User: The target is the putative HTH-type transcriptional regulator YdeP.

Target sequence: MHKGDYQCQEPSCPTEVTVDVIGGKWKALILTFLLPGPRRFGEISRFLPHASKRMLTLQLRELEEDGVIHREIYKEVPPKVEYSLTPFGETLKPILLLMADWGEKYVGKKLKQLKQVESRTF

Starting binder: MLSEEERLRRALDALMEVYDTFVAIDLIDDEELRRASLEAARRQFEEFKRLAREAGITAIDVLDFLHDAGVFSPEDREELEARIRALER

Predicted starting complex, target first:
Amino acid sequence: MHKGDYQCQEPSCPTEVTVDVIGGKWKALILTFLLPGPRRFGEISRFLPHASKRMLTLQLRELEEDGVIHREIYKEVPPKVEYSLTPFGETLKPILLLMADWGEKYVGKKLKQLKQVESRTF
Amino acid sequence: MLSEEERLRRALDALMEVYDTFVAIDLIDDEELRRASLEAARRQFEEFKRLAREAGITAIDVLDFLHDAGVFSPEDREELEARIRALER
Repeated sequence: MHKGDYQCQEPSCPTEVTVDVIGGKWKALILTFLLPGPRRFGEISRFLPHASKRMLTLQLRELEEDGVIHREIYKEVPPKVEYSLTPFGETLKPILLLMADWGEKYVGKKLKQLKQVESRTF
Repeated sequence: MLSEEERLRRALDALMEVYDTFVAIDLIDDEELRRASLEAARRQFEEFKRLAREAGITAIDVLDFLHDAGVFSPEDREELEARIRALER
């Protein structure tokens, strides 16, 4: 059975791969929060308070499975778990910064649009 | 004497330590370490309750505060309560 060439059959194969890895609301934000260094689950949870703990756990597992974060377990009492970027995950930094830059520009554009609408309606 | 905000912060930190411990427990395969870690989680939860009382509030009020601050969802509350009940089995 041959499914084997679909990654590059369509025009978005490499971009689709990136979206599959870092896509959604939470994964890119988690990765951004990890840029300065290792974080514990509680720290990530406080940074993303609107994501449920179950959702964060699933997102972190997927990022680990994709090889972009590392989970280190310190088997002591009480135990400690830290999440950090792998060397490969570190290569996402310029992408994450450009995403943030684009988002900032988009917000600025939307604010100008809202001010124009408010002026017309008084 | 600690301010009300500092007392609440201490209670929040204590609750987050319980969560950190439960996350780690889910990843431990050594039964002896898992059991010791569950006991540590129980002690951490008792410490959280003590800090909440010292802040002059119930654990329910702390959870409501965390929910209003966006740190604690209703789903998080139900999950935490289920995990704490499991510790007593």

Every structure here, and every gain, loss or lack of change, is computed rather than measured. What does the binder edit A36W do?

Advisor: It ranks about the same as the start, which remains the running best. Helix 2 gains a bulky indole in place of a methyl, but neither version has a reliable placement on the target.

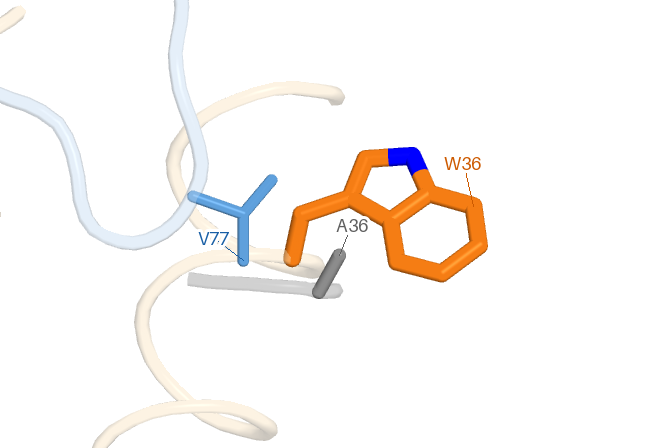
A36W near target V77, with the old side chain gray, the new one orange and the target blue. Each close-up shows one of several predicted models, with close polar atoms joined by dashes; the text goes by what most predictions agree on, which may be fewer bonds.

User: What about T58K with V71F?

Advisor: The ranking holds level. These loop edits add a positive charge and an aromatic ring, and the binder's position stays uncertain.

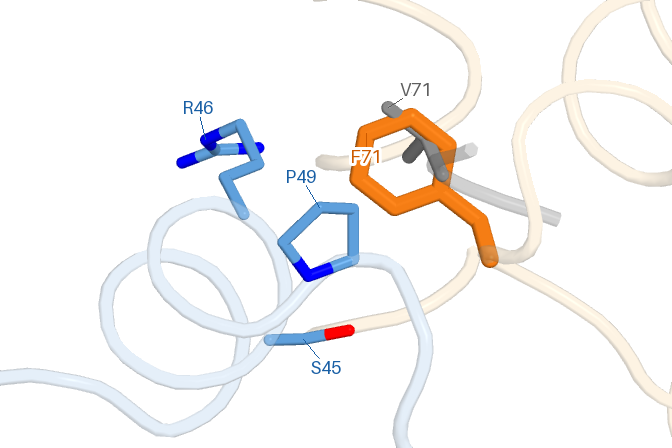
V71F with target S45, R46 and P49.

User: And A24T with V71S?

Advisor: This mutant ranks much like the start. Adding hydroxyls in helix 1 and a loop yields no dependable docking.

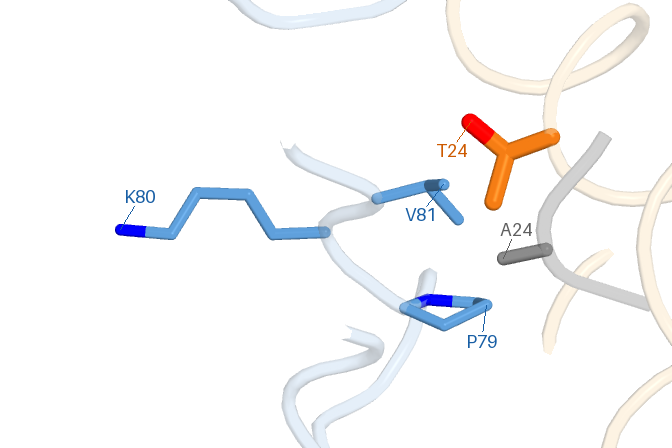
A24T with target P79, K80 and V81.

User: How does S37F fare?

Advisor: The rank is essentially unchanged. Whether helix 2 carries a small serine or a large ring here, there is no trustworthy interface to inspect.

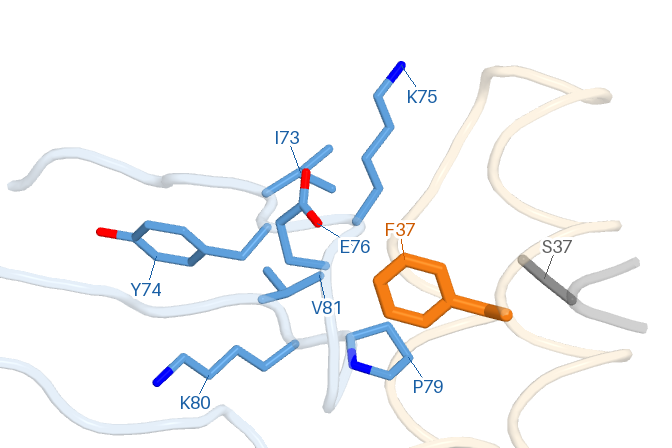
S37F with target residues including I73, K75 and P79.

User: What happens with D13Y and I28F?

Advisor: The pair ranks worse, so the start stays. Aromatics replace a helix 1 acid and a loop isoleucine, but with neither design reliably docked, contacts cannot explain the drop.

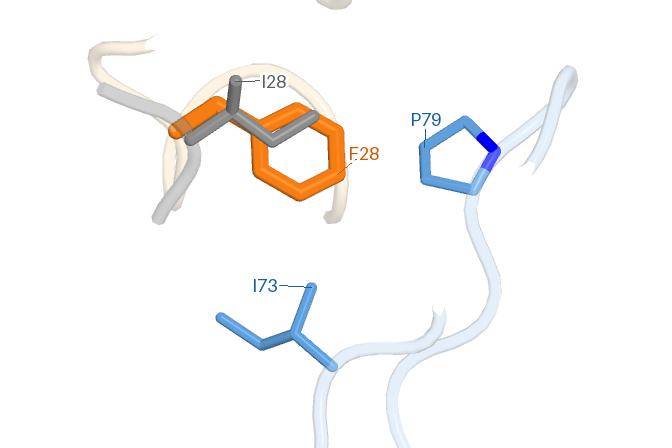
I28F with target I73 and P79.

User: What about H67K with I84F?

Advisor: This ranks far better and becomes the running best. The binder now has a defined placement, yet neither K67 in helix 3 nor F84 in helix 4 consistently touches the target. An effect on the binder's own fold is possible, though neither edit can be credited alone.

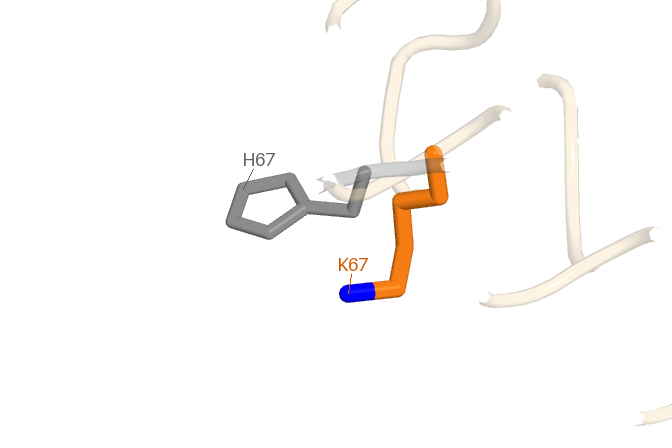
H67K, with no target residue close enough to draw.

User: On that background, what do A40D and S73Y do?

Advisor: They rank far worse, and the docking becomes unreliable. In the running best, A40 in helix 2 rests on target P78, while the binder's loop residue S73 grazes target S52. A carboxylate may suit the nonpolar proline ring poorly, or the tyrosine may crowd its surroundings.

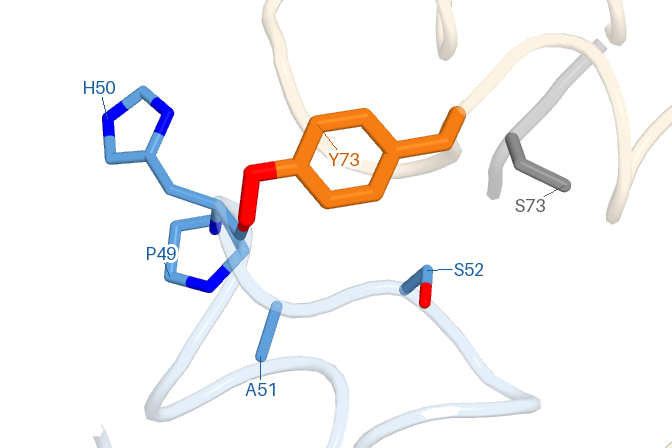
S73Y with target P49, H50, A51 and S52.

User: And L63E with D76H?

Advisor: The mutant ranks worse. Position 63 in helix 3 has no lasting target contact either way. In helix 4, histidine still lies against target K53 but loses aspartate's hydrogen bond to its backbone, a plausible cost. Among other shifts, binder D20 gains a salt bridge to target R40, while hydrogen bonds to the backbone of target F41 and H50 disappear.

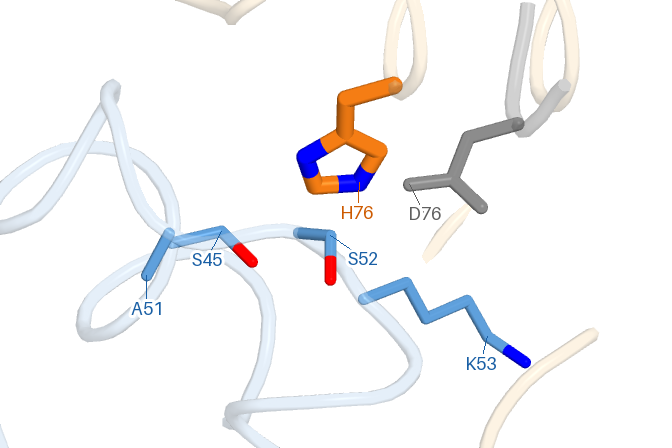
D76H with target S45, A51, S52 and K53.

User: How do S37L and A40Y fare?

Advisor: Together they rank far worse. These small helix 2 residues sit against target P79 and P78, respectively, and with both enlarged the binder has no settled placement. The prolines probably leave little room.

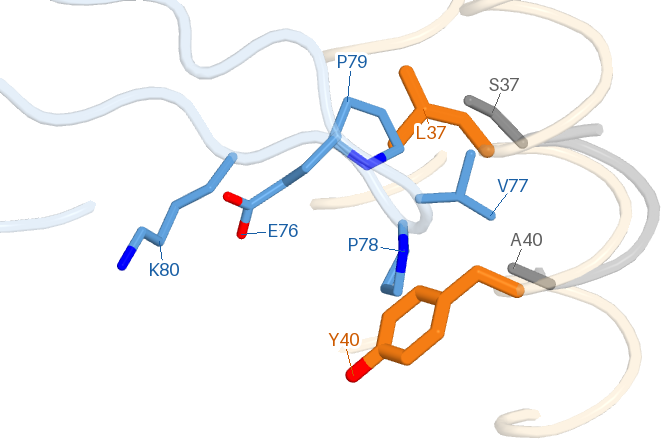
S37L and A40Y laid onto the earlier design's pose, with target E76 through K80.

User: What about V23L with D26E?

Advisor: This helix 1 pair ranks far worse. Leucine keeps valine's contact with target F41 and also reaches target K53, while the longer glutamate loses aspartate's salt bridge to that lysine. Elsewhere, target R46 switches its salt bridge from binder D13 to D20, and binder Y19 leaves target F41. Keeping the same charge and hydrophobicity seems insufficient when shape changes.

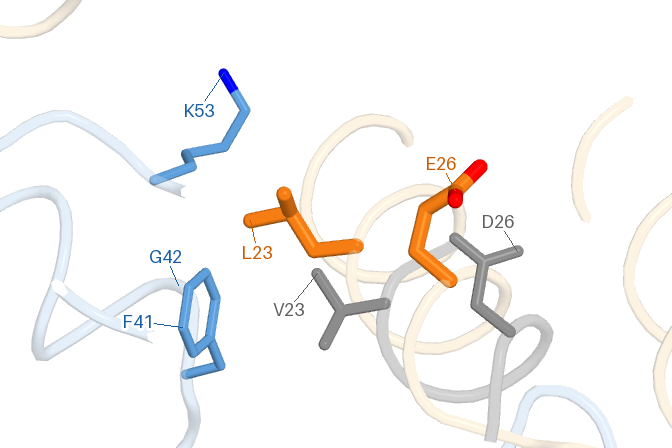
V23L and D26E with target F41, G42 and K53.

User: And E17A with E39A?

Advisor: They rank worse. Alanine removes the salt bridge from E17 in helix 1 to target R40, whereas position 39 in helix 2 has no regular target partner. The missing charge pair is the likelier cause, though binder D20 also loses its hydrogen bond to the backbone of target F41.

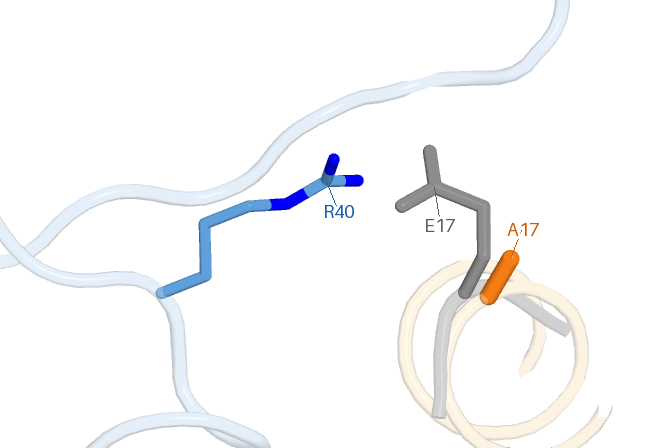
E17A with target R40.

User: What does S37N do alone?

Advisor: It ranks far worse. Serine fits against target P79, and with asparagine the docking is no longer dependable. Even modest extra bulk appears unwelcome, consistent with the mutant containing S37L. S37F may look neutral only because its background has no defined interface to lose.

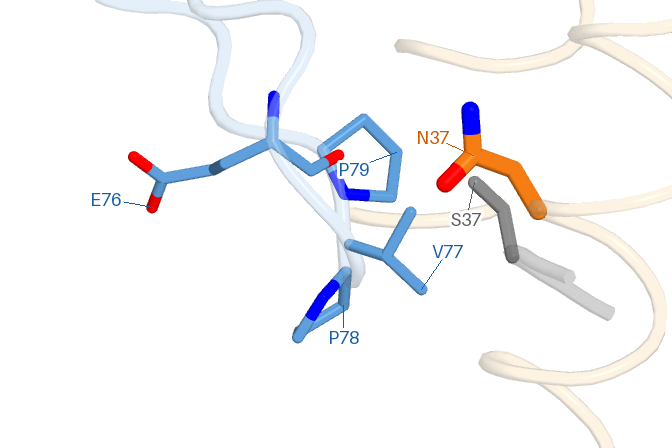
S37N with target E76, V77, P78 and P79.

User: How about S3T?

Advisor: It ranks about level and is not kept. The edit adds a methyl in a loop near the binder's N-terminus, where neither residue steadily engages the target.

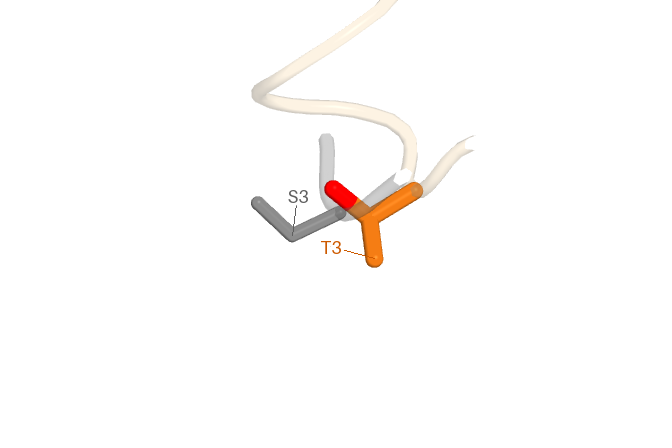
S3T, with no target residue close enough to draw.

User: What happens with L33W and Q44I?

Advisor: The mutant ranks better, and both helix 2 edits join the running best. L33 touches only target K75, whereas tryptophan spreads across target I73, K75 and P79 and hydrogen-bonds to the backbone of E76. I44 keeps glutamine's contact with target P78, now through a nonpolar side chain. Both plausibly suit this proline-containing patch, but their shares cannot be separated. Binder D20, T21 and I28 also gain contacts with target R40, P78 and P79, respectively, while binder S37 leaves P79.

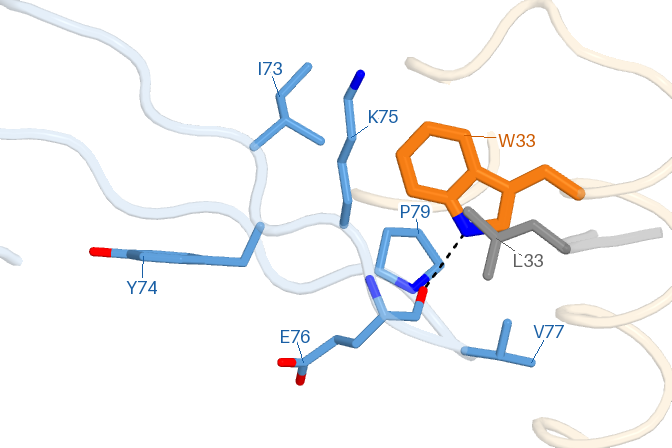
L33W with target I73, Y74, K75, E76, V77 and P79.

User: And F65R?

Advisor: It ranks better and is carried forward. A charged side chain replaces an aromatic one in helix 3, but neither maintains contact with the target, so the contacts leave this gain unexplained.

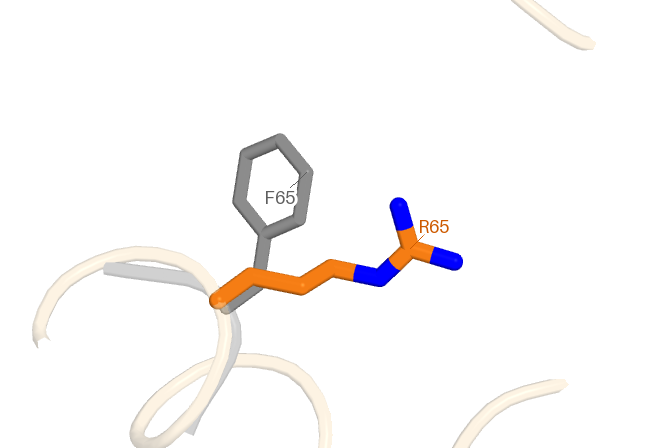
F65R, with no target residue close enough to draw.

User: How do D13Y and D76N fare?

Advisor: They rank far worse than the running best. Tyrosine in helix 1 gives up the salt bridge to target R46. Asparagine in helix 4 only brushes target K53, without aspartate's hydrogen bond to its backbone. The backbone bond between binder G70 and target H50 also goes. Removing acids beside basic target residues probably hurts, though either edit could dominate.

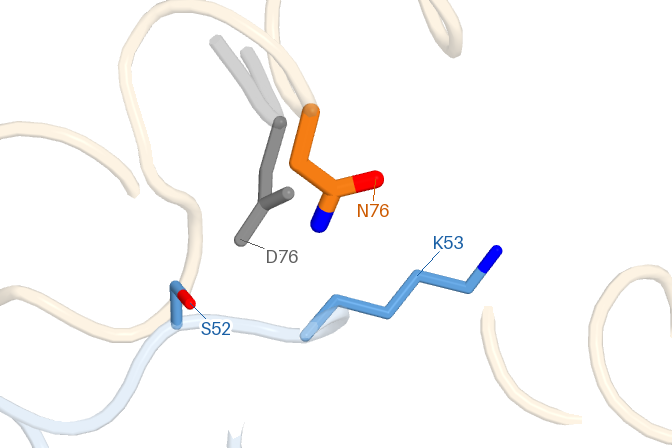
D76N with target S52 and K53.

User: What about V23I with E75W?

Advisor: That mutant ranks far worse. Isoleucine in helix 1 keeps target F41 and reaches target K53, as does the new tryptophan in helix 4, where E75 has no stable target contact. Binder D26 loses its salt bridge to K53, and binder G70 and S73 lose their contacts with target H50 and S52. Crowding around the lysine may be responsible, echoing the mutant containing V23L, but neither position 23 edit appears alone.

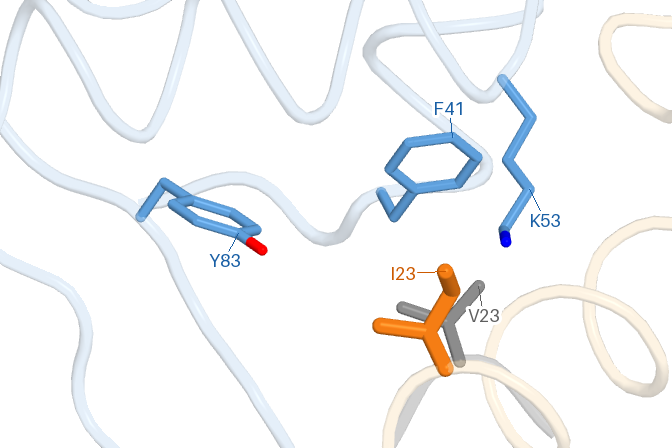
V23I with target F41, K53 and Y83.

User: Which design is best overall?

Advisor: The one carrying L33W, Q44I, F65R, H67K and I84F. It ranks far better than the start, and its interface is predicted with confidence.

Final binder: MLSEEERLRRALDALMEVYDTFVAIDLIDDEEWRRASLEAARRIFEEFKRLAREAGITAIDVLDRLKDAGVFSPEDREELEARFRALER

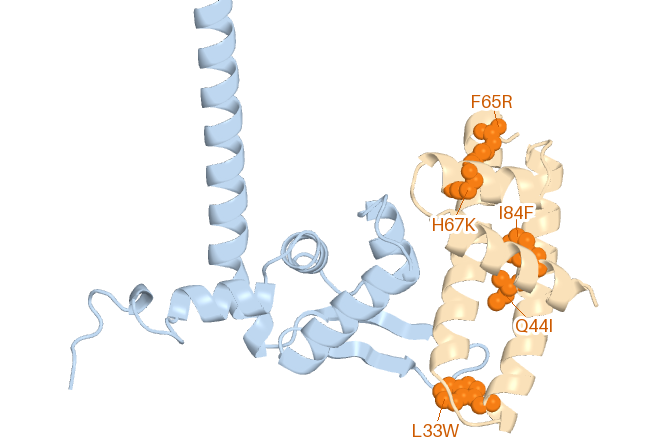
The final complex, with the target pale blue, the binder pale orange and side chains that differ from the start as orange spheres.

User: What does this target want from a binder?

Advisor: The predictions favor acids facing its basic residues: binder D13 at target R46, binder E17 and D20 at target R40, and binder D26 and E79 at target K53. The target's backbone offers hydrogen bonds too, at F41 and G42 to binder D20, at H50 to binder G70, and at K53 to binder D76.

They also favor closely fitted, largely nonpolar packing. Binder M16, Y19 and V23 cover the patch around target F41 and G42, while binder A24, I25, L27 and I28 cover the region of target P79 and V81. Along the target loop from K75 to P79, the preferred binder has a broad aromatic at 33, small residues at 37 and 40, and isoleucine at 44. Away from the interface, it keeps R65 and the pair K67 and F84.

The predictions argue against enlarging binder S37. On the weaker evidence of paired edits, they also discourage bulk or charge at 40, larger side chains at 23, 26, 73 and 75, and removing the acids at 13, 17 and 76.